# Reviewing a minibinder against the 2-oxoglutarate carboxylase large subunit

The binder covered two neighbouring surfaces on a portion of the bacterial 2-oxoglutarate carboxylase large subunit: a pair of N-terminal strands with available backbone edges and a hydrophobic face, and a patch of methionines in and beside nearby loops. The structures and binding changes described here all came from a computational model, and none was measured.

Target sequence: MKKFNITVNGVSYEVEVEEIKDGTAASRPATPAVEAKSAATPAKPVTKPVAAPVSGDTTVEAPMPGNIWKILVREGQEVKEGEVLVILEAMKMENEIYAPVSGKIAGIHVSEGASVNGGDLLISLK

Starting binder, 83 residues: SRKFKAFRVRISKPGLSPKEQMFITLVAAVLAQAGDDGATITVPEATPEGYKEGFDQVRELVKDDPEALEMNDEAEDVFLANS

Folding the sequences together gives this model.
């Protein structure tokens, strides 16, 4: 894991970068390849109903063109500011897309494997 | 097979604008691709000129790594196209 300091407009951010080992190193087999088509793996929805109109106060857009690699949240899920919502594969790297504010997922407008352009709506929060 | 390593980037403070998040994510990934650790990049203002200086700083830091140089140039192009 590497750490960098990036200062923008007088505000300093500490940035942690971790190389993703499962794709580049032969780690212990912690990732069995049995998920060819897991039809019923609902991560227990703790909050139920999600009306999915784009009526939330906050939208999460793709910052760049790429492909949706994973969606880590579900409609109706409560998330905190800074929590990872989606992983976007862009420029041959995996980018974590974070919640800009705390809230509840109002809608998910993309699917895993989908191609997106910069500015495309991914997730709505309310 | 990928030309670049796969990275996960985490920023310690939330509340970034989408443009700032994109810049920081791109730069951090380029530095990590070059095997750098602990580098510091300073963008004096959140303006197009300031971000260009940021990419120029990274280019100087990774000038001995052709893959990181290429990655930085692509990152700057993506940033400009999406800003």
């Amino acid at each position: 894991m590497k750490k960098f300091n990036i200062t923008v407009n007088g505000v300093s951010y500490e940035v942690e970068v971790e190389e993703i080992k499962d794709g580049t190193a032969a780690s212990r087999p912690a990732t069995p390849a049995v998920e060819a088509k897991s039809a019923a793996t609902p991560a227990k929805p703790v909050t139920k109903p999600v009306a999915a109109p784009v009526s939330g106060d906050t939208t999460v857009e793709a910052p760049m063109p790429g492909n949706i690699w994973k969606i880590l949240v579900r409609e109706g899920q409560e998330v905190k500011e800074g929590e990872v919502l989606v992983i976007l594969e862009a420029m041959k790297m995996e980018n974590e897309i974070y919640a800009p504010v705390s809230g509840k997922i109002a809608g998910i407008h993309v699917s895993e494997g989908a191609s997106v352009n910069g500015g495309d709506l991914l997730i709505s929060l309310k | 097979s990928r030309k670049f390593k796969a990275f996960r980037v985490r920023i310690s403070k939330p509340g970034l604008s989408p443009k700032e998040q994109m810049f920081i994510t791109l730069v951090a990934a380029v530095l990590a691709q070059a095997g750098d650790d602990g580098a510091t990049i300073t963008v004096p203002e959140a303006t197009p000129e300031g971000y260009k200086e940021g990419f120029d700083q990274v280019r100087e830091l990774v000038k001995d790594d052709p893959e990181a140089l290429e990655m930085n140039d692509e990152a700057e192009d993506v940033f400009l196209a999406n800003s």

In the starting design, the binder's first strand and its flanking loops paired with the target backbone from E14 to I20. Its second strand and the preceding loop paired along target K3 to N9. Helix 1 lay against the hydrophobic face and, together with helix 3, reached the methionine patch of target M64, M91 and M93.

## A to L at position 6, I to H at position 24, A to S at position 39

With these changes on the binder, predicted binding was about flat against the running best, then the starting design. In helix 1, the more polar H24 kept target I6, Y13 and V15 but lost V8. Binder L6 added contact with target K92, while S39 lost target F4. Gains and losses may have offset each other, and the changes were not kept.

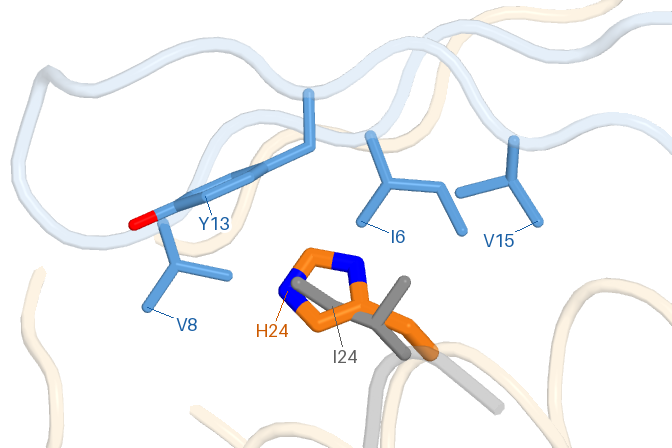
I to H at position 24 beside target I6, V8, Y13 and V15, with the old side chain gray, the new one orange and target residues blue. Only one of the repeated predictions is pictured each time, with dashes for its possible hydrogen bonds; the discussion ignores those that don't recur across predictions.

## E to T at position 45

In the presence of T at position 45, modelled binding appeared essentially unaffected. Both glutamate and threonine only grazed target N9 from this loop, suggesting that the charge contributed little. The running best kept E45.

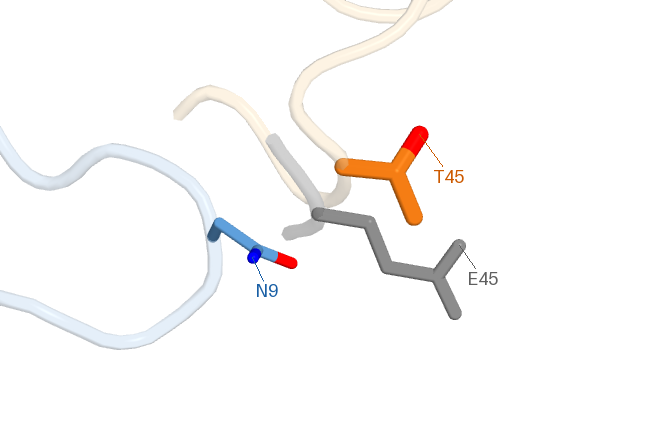
E to T at position 45, near target N9.

## E to R at position 76

Per the model, binding after E to R at position 76 moved neither clearly up nor down. Neither side chain made lasting contact with the target from this spot on helix 3, which probably explained why reversing the charge mattered so little. The change was dropped.

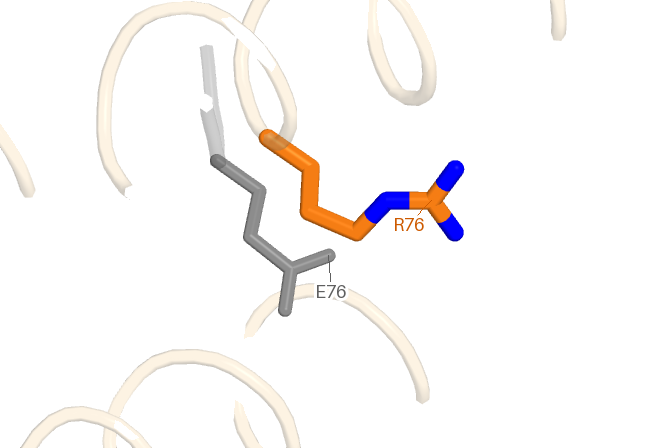
E to R at position 76, with no target residue close enough to draw.

## M to R at position 71

Predicted affinity improved after M to R at position 71. The methionine in helix 3 had only brushed target M91 and M93, whereas arginine hydrogen-bonded to the backbone of M91. Its long side chain, tipped with hydrogen-bond donors, plausibly suited a backbone carbonyl at the rim of the patch.

The first strand's contacts also shifted. Binder F7 gained a backbone bond to target K92 and V9 met target M93, although R8 lost its salt bridge to target E96. This mutant became the running best.

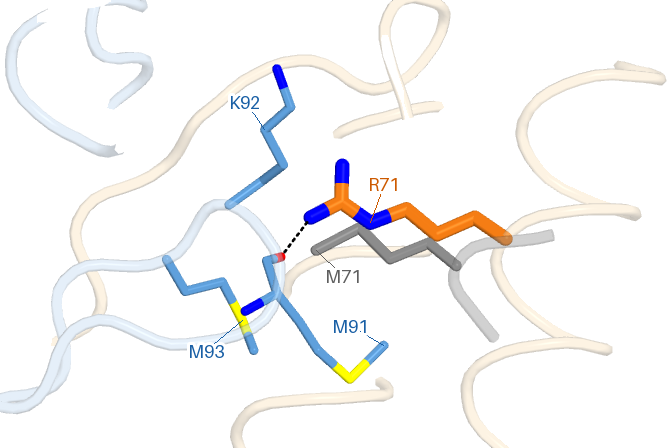
M to R at position 71, beside target M91, K92 and M93.

## T to S at position 42

Checked computationally, T to S at position 42 looked like a wash. Removing the methyl group from this second-strand residue reduced its packing against target T7 to a light touch, so that contact seemed dispensable. The binder retained T42.

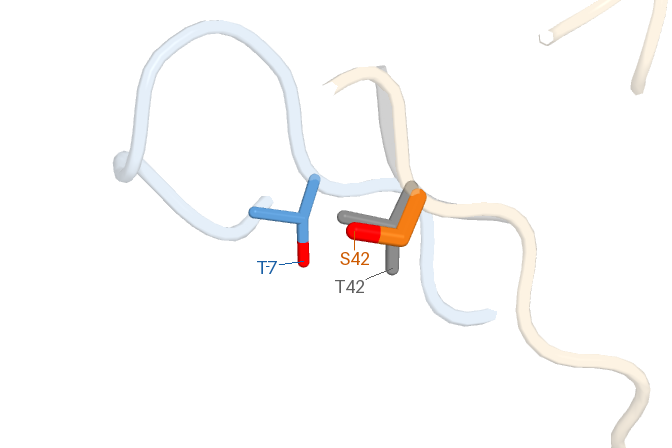
T to S at position 42, beside target T7.

## V to M at position 9

V to M at position 9 sent predicted binding down against the running best. Valine had sat against target V17 and M93 while bonding to the backbone of target E94. Methionine kept V17, lost the other contacts and made a backbone bond to target Y98. The longer, unbranched side chain may have disturbed how the first strand fitted between the target's segments. Binder V9 stayed.

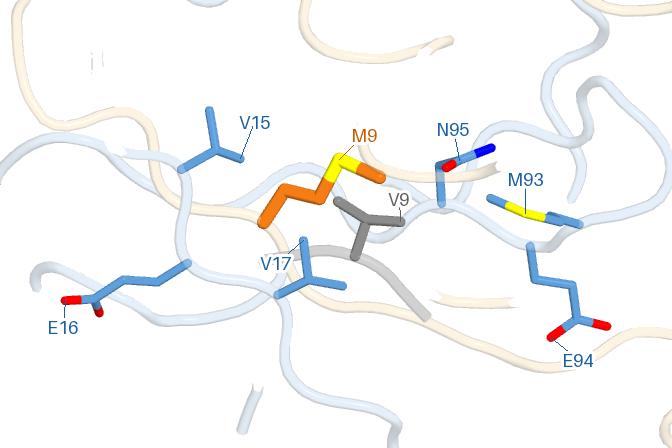
V to M at position 9, among target V15, V17, M93 and E94.

## A to P at position 6, D to I at position 36, F to L at position 79

In the presence of these changes, modelled binding appeared greatly diminished, and none was kept. Binder P6 preserved the loop's contacts with target I20, I36 only grazed target F4 where aspartate had packed, and position 79 remained without a steady partner. Binder F7, however, lost its backbone bonds to target K92 and E94. The rigid proline next door was a plausible cause, though this mutant did not isolate it.

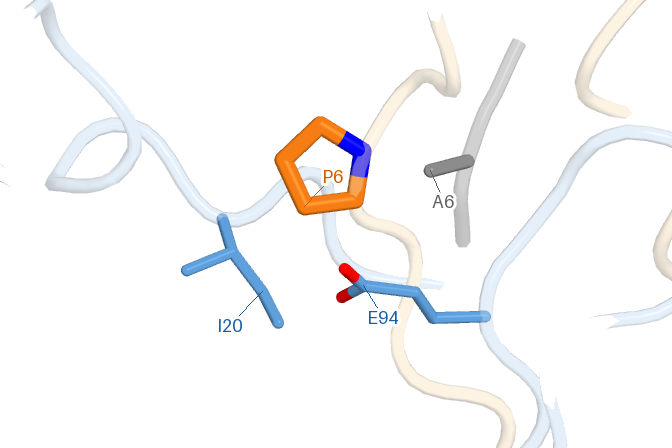
A to P at position 6 near target I20 and E94, with the old binder laid onto the new pose.

## R to L at position 8, R to Y at position 10, A to M at position 75

Per the model, binding after these changes moved sharply downward. In the running best, binder R8 formed salt bridges with target E18 and E94, and R10 with target E96. The neutral replacements kept the first strand's backbone pairing at these positions but gave up the bridges. In helix 3, M75 made firmer contact with target M91. Losing positive charge over an acidic surface was the likeliest explanation, although the changes were not separated. All were discarded.

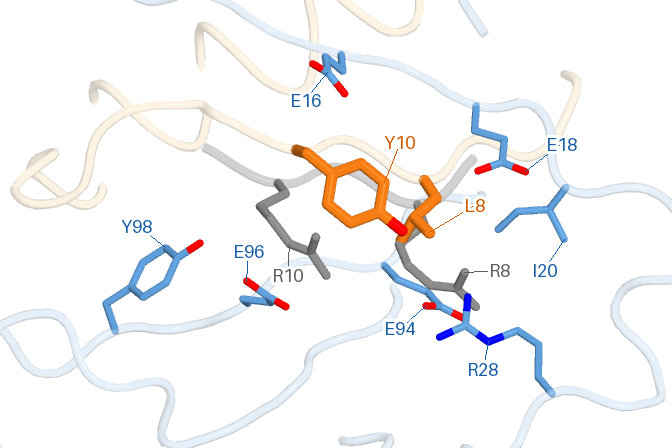
R to L at position 8 and R to Y at position 10, near target E16, E18, E94 and E96.

## K to F at position 5, I to V at position 41, Y to V at position 51

Predicted affinity was reduced after these changes, and the running best stood. In the binder's opening loop, F5 left target E19 for W69, E89, M93 and E94. The smaller V41 and V51 lost their packing against target I6 and V8, respectively, and the first strand lost backbone bonds to target K92 and E94. Any of these losses could have outweighed the new aromatic contacts.

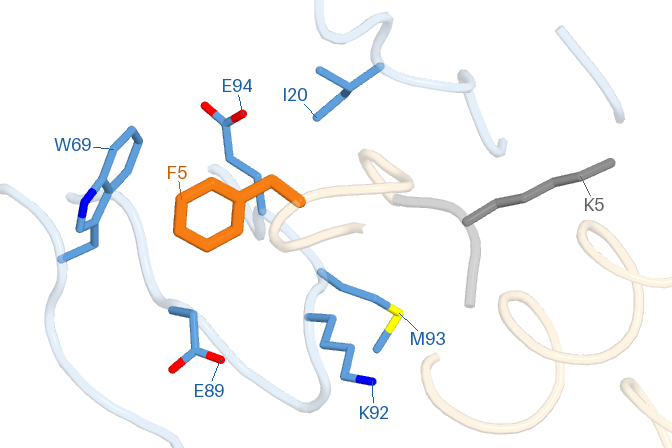
K to F at position 5 near target W69, E89, M93 and E94, with the old binder laid onto the new pose.

## V to F at position 78

Checked in the model, V to F at position 78 looked like an upgrade. Valine in helix 3 had reached only target M91, while phenylalanine spanned M64, P65 and M91. Aromatic rings generally sit well against methionine and proline, and this broader coverage probably outweighed losses elsewhere, including binder L26's contact with target M64. The change joined R71 in the running best.

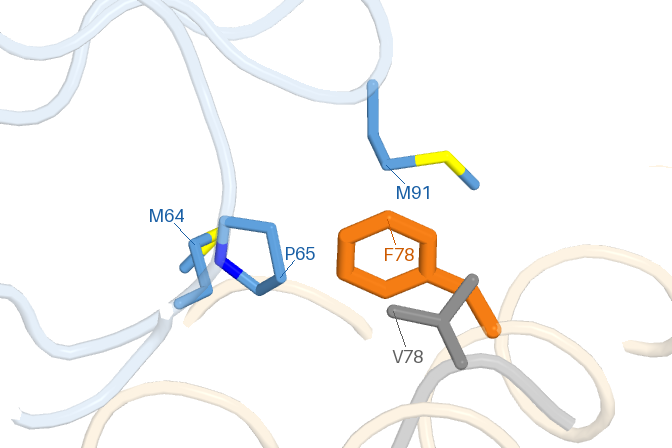
V to F at position 78, against target M64, P65 and M91.

## P to G at position 14, L to F at position 26, A to D at position 46

With these changes on the binder, computed binding was down, and none was carried forward. In helix 1, F26 added target M64 to its contacts with M91 and M93, and D46 still met target N9. Binder G14 lost the proline's packing against target E81 and P100. That loss, or a more flexible loop, may have dominated, but the individual effects remained unknown.

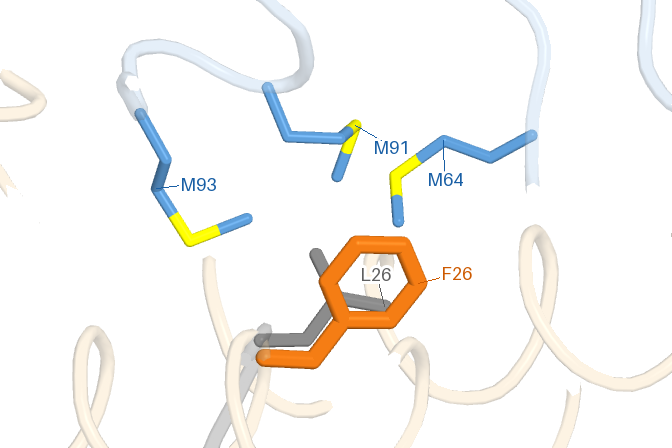
L to F at position 26, among target M64, M91 and M93.

## K to F at position 13

In the presence of F at position 13, predicted binding appeared diminished. Both side chains rested against target Y13, but only lysine hydrogen-bonded to the backbone of target S12. The ring offered no donor to replace it, which probably accounted for the decline. The binder loop kept K13.

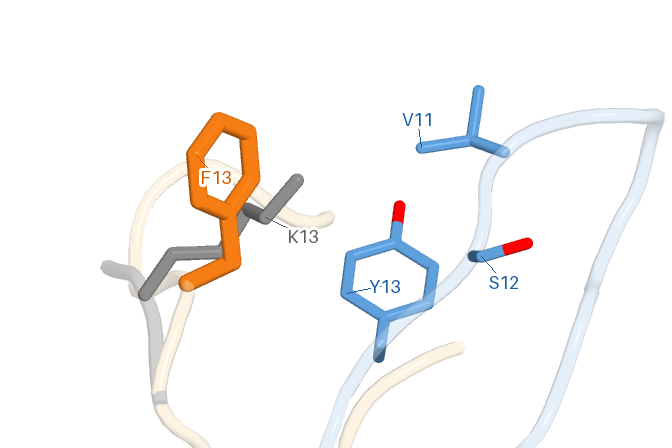
K to F at position 13, beside target V11, S12 and Y13.

## D to E at position 36, T to R at position 40, I to L at position 41

Per the model, binding after these changes moved upward, and all three entered the running best. The contacts did not explain the gain. Binder E36 skimmed target K2 and F4 as aspartate had, and R40 touched target N5 less than threonine had. Also in the second strand, L41 preserved the backbone bonds to target N5 and T7 and the packing against I6. No single change could be credited.

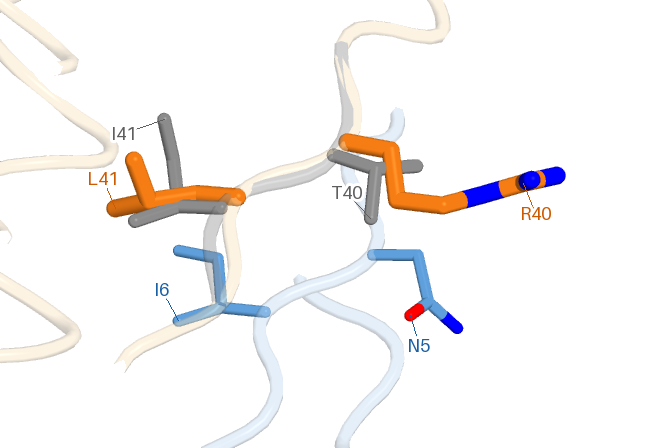
I to L at position 41 and T to R at position 40, beside target N5 and I6.

## A to P at position 6

Predicted affinity was reduced after A to P at position 6, this time made alone. Proline kept the backbone bond to target I20 and added packing there, but binder F4 lost its backbone bond to target K92. Both proline mutants thus lost a nearby bond to K92, suggesting that the ring constrained this loop unfavorably. Alanine was retained.

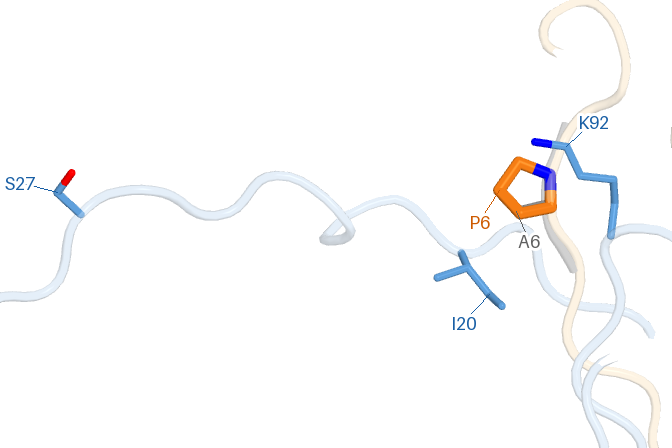
A to P at position 6, near target I20, S27 and K92.

## S to G at position 1, A to T at position 39, E to Q at position 45

Checked computationally, this mutant looked like a downgrade and was set aside. Binder position 1 still had no steady partner, T39 kept alanine's contacts with target F4 and N5, and Q45 only grazed target N9. Binder F4 lost its bond to target K92, but contacts at the changed sites offered no clear explanation.

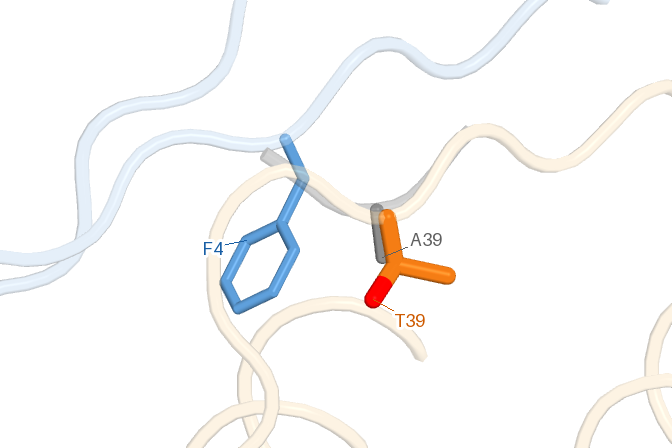
A to T at position 39, beside target F4.

## D to G at position 37

D to G at position 37 took predicted binding down against the running best. Aspartate had packed against target K2 and hydrogen-bonded to the backbone of K3, whereas glycine made only glancing contact. Removing the side chain probably loosened the loop leading into the second strand. Binder D37 stayed.

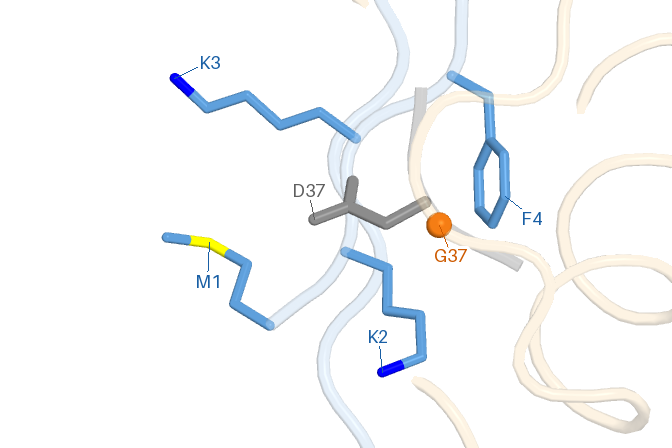
D to G at position 37, beside target M1, K2, K3 and F4.

## M to W at position 22

In the presence of W at position 22, modelled binding appeared greatly diminished. Tryptophan extended this helix 1 contact from target M64 to P63 and P65 as well. However, binder Q21 lost target P63, V9 lost target M93, and R10 lost its salt bridge to target E16. The bulky ring may have displaced an interface that accommodated flexible methionine. The change was rejected.

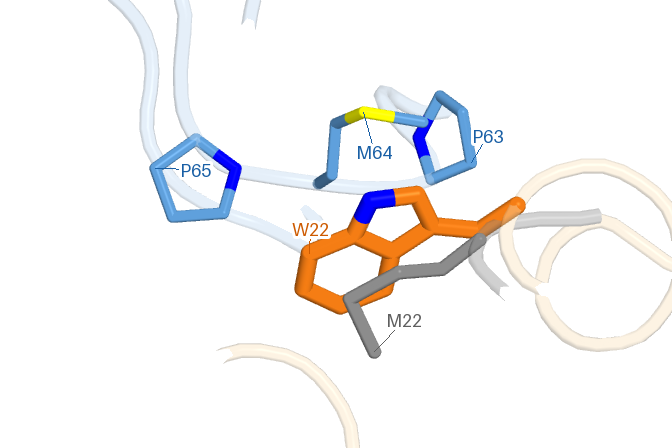
M to W at position 22, against target P63, M64 and P65.

## K to E at position 5, L to D at position 26, E to D at position 45

Per the model, binding after these changes moved steeply downward, and none was kept. Binder E5 lost its contact with the like-charged target E19, while D45 remained marginal at target N9. Binder D26 scarcely reached target M91 and M93, where leucine had packed. A short, charged side chain at this hydrophobic patch was a likely liability, though it was not tested alone.

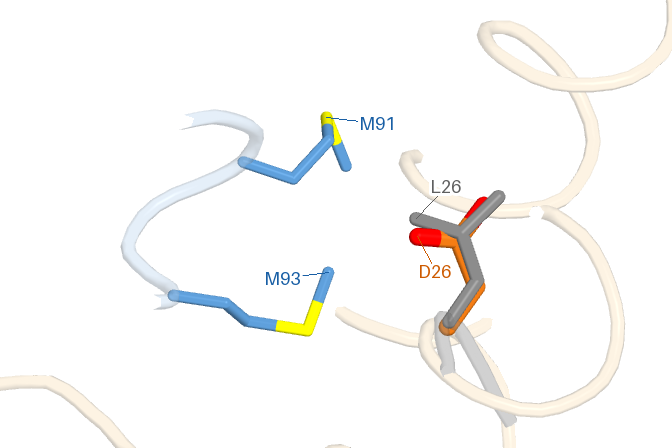
L to D at position 26, beside target M91 and M93.

## The resulting design

The overall best design carried D to E at position 36, T to R at position 40, I to L at position 41, M to R at position 71 and V to F at position 78. It was predicted to bind far better than the start, with a confidently modelled interface.

Final binder: SRKFKAFRVRISKPGLSPKEQMFITLVAAVLAQAGEDGARLTVPEATPEGYKEGFDQVRELVKDDPEALERNDEAEDFFLANS

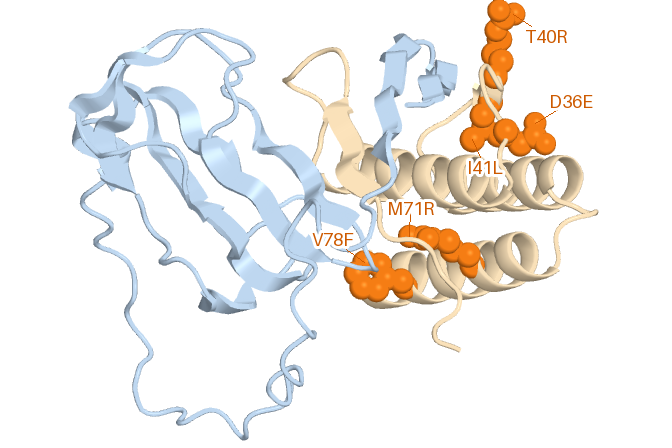
The whole final complex, with the target pale blue, the binder pale orange and side chains that differ from the start as orange spheres.

## What the predictions favored

The favored design paired with the target's strand edges through binder positions 6 to 12 and 38 to 43, and covered the hydrophobic face with helix 1. Along the first of these stretches, the predictions favored compact valine at position 9 and hydrogen-bonding lysine at 13. Arginines at 8 and 10 appeared to suit the target's glutamates, although they were only replaced together. Ahead of the second stretch, aspartate at 37 did better than glycine beside target K2 and K3.

At the methionine patch, the predictions favored a long hydrogen-bond donor at binder position 71, an aromatic ring at 78 and flexible methionine at 22. Leucine at 26, and the set of E36, R40 and L41, had support only from combined changes. The changes tried alone at 42, 45 and 76 made little difference.

The model argued against proline at binder position 6, methionine at 9, phenylalanine at 13, glycine at 37 and especially tryptophan at 22. Less directly, it argued against acidic residues facing the target's glutamates or methionines. Extra local contact was not enough in itself, since several mutants gained it, lost contacts elsewhere and were predicted to bind worse.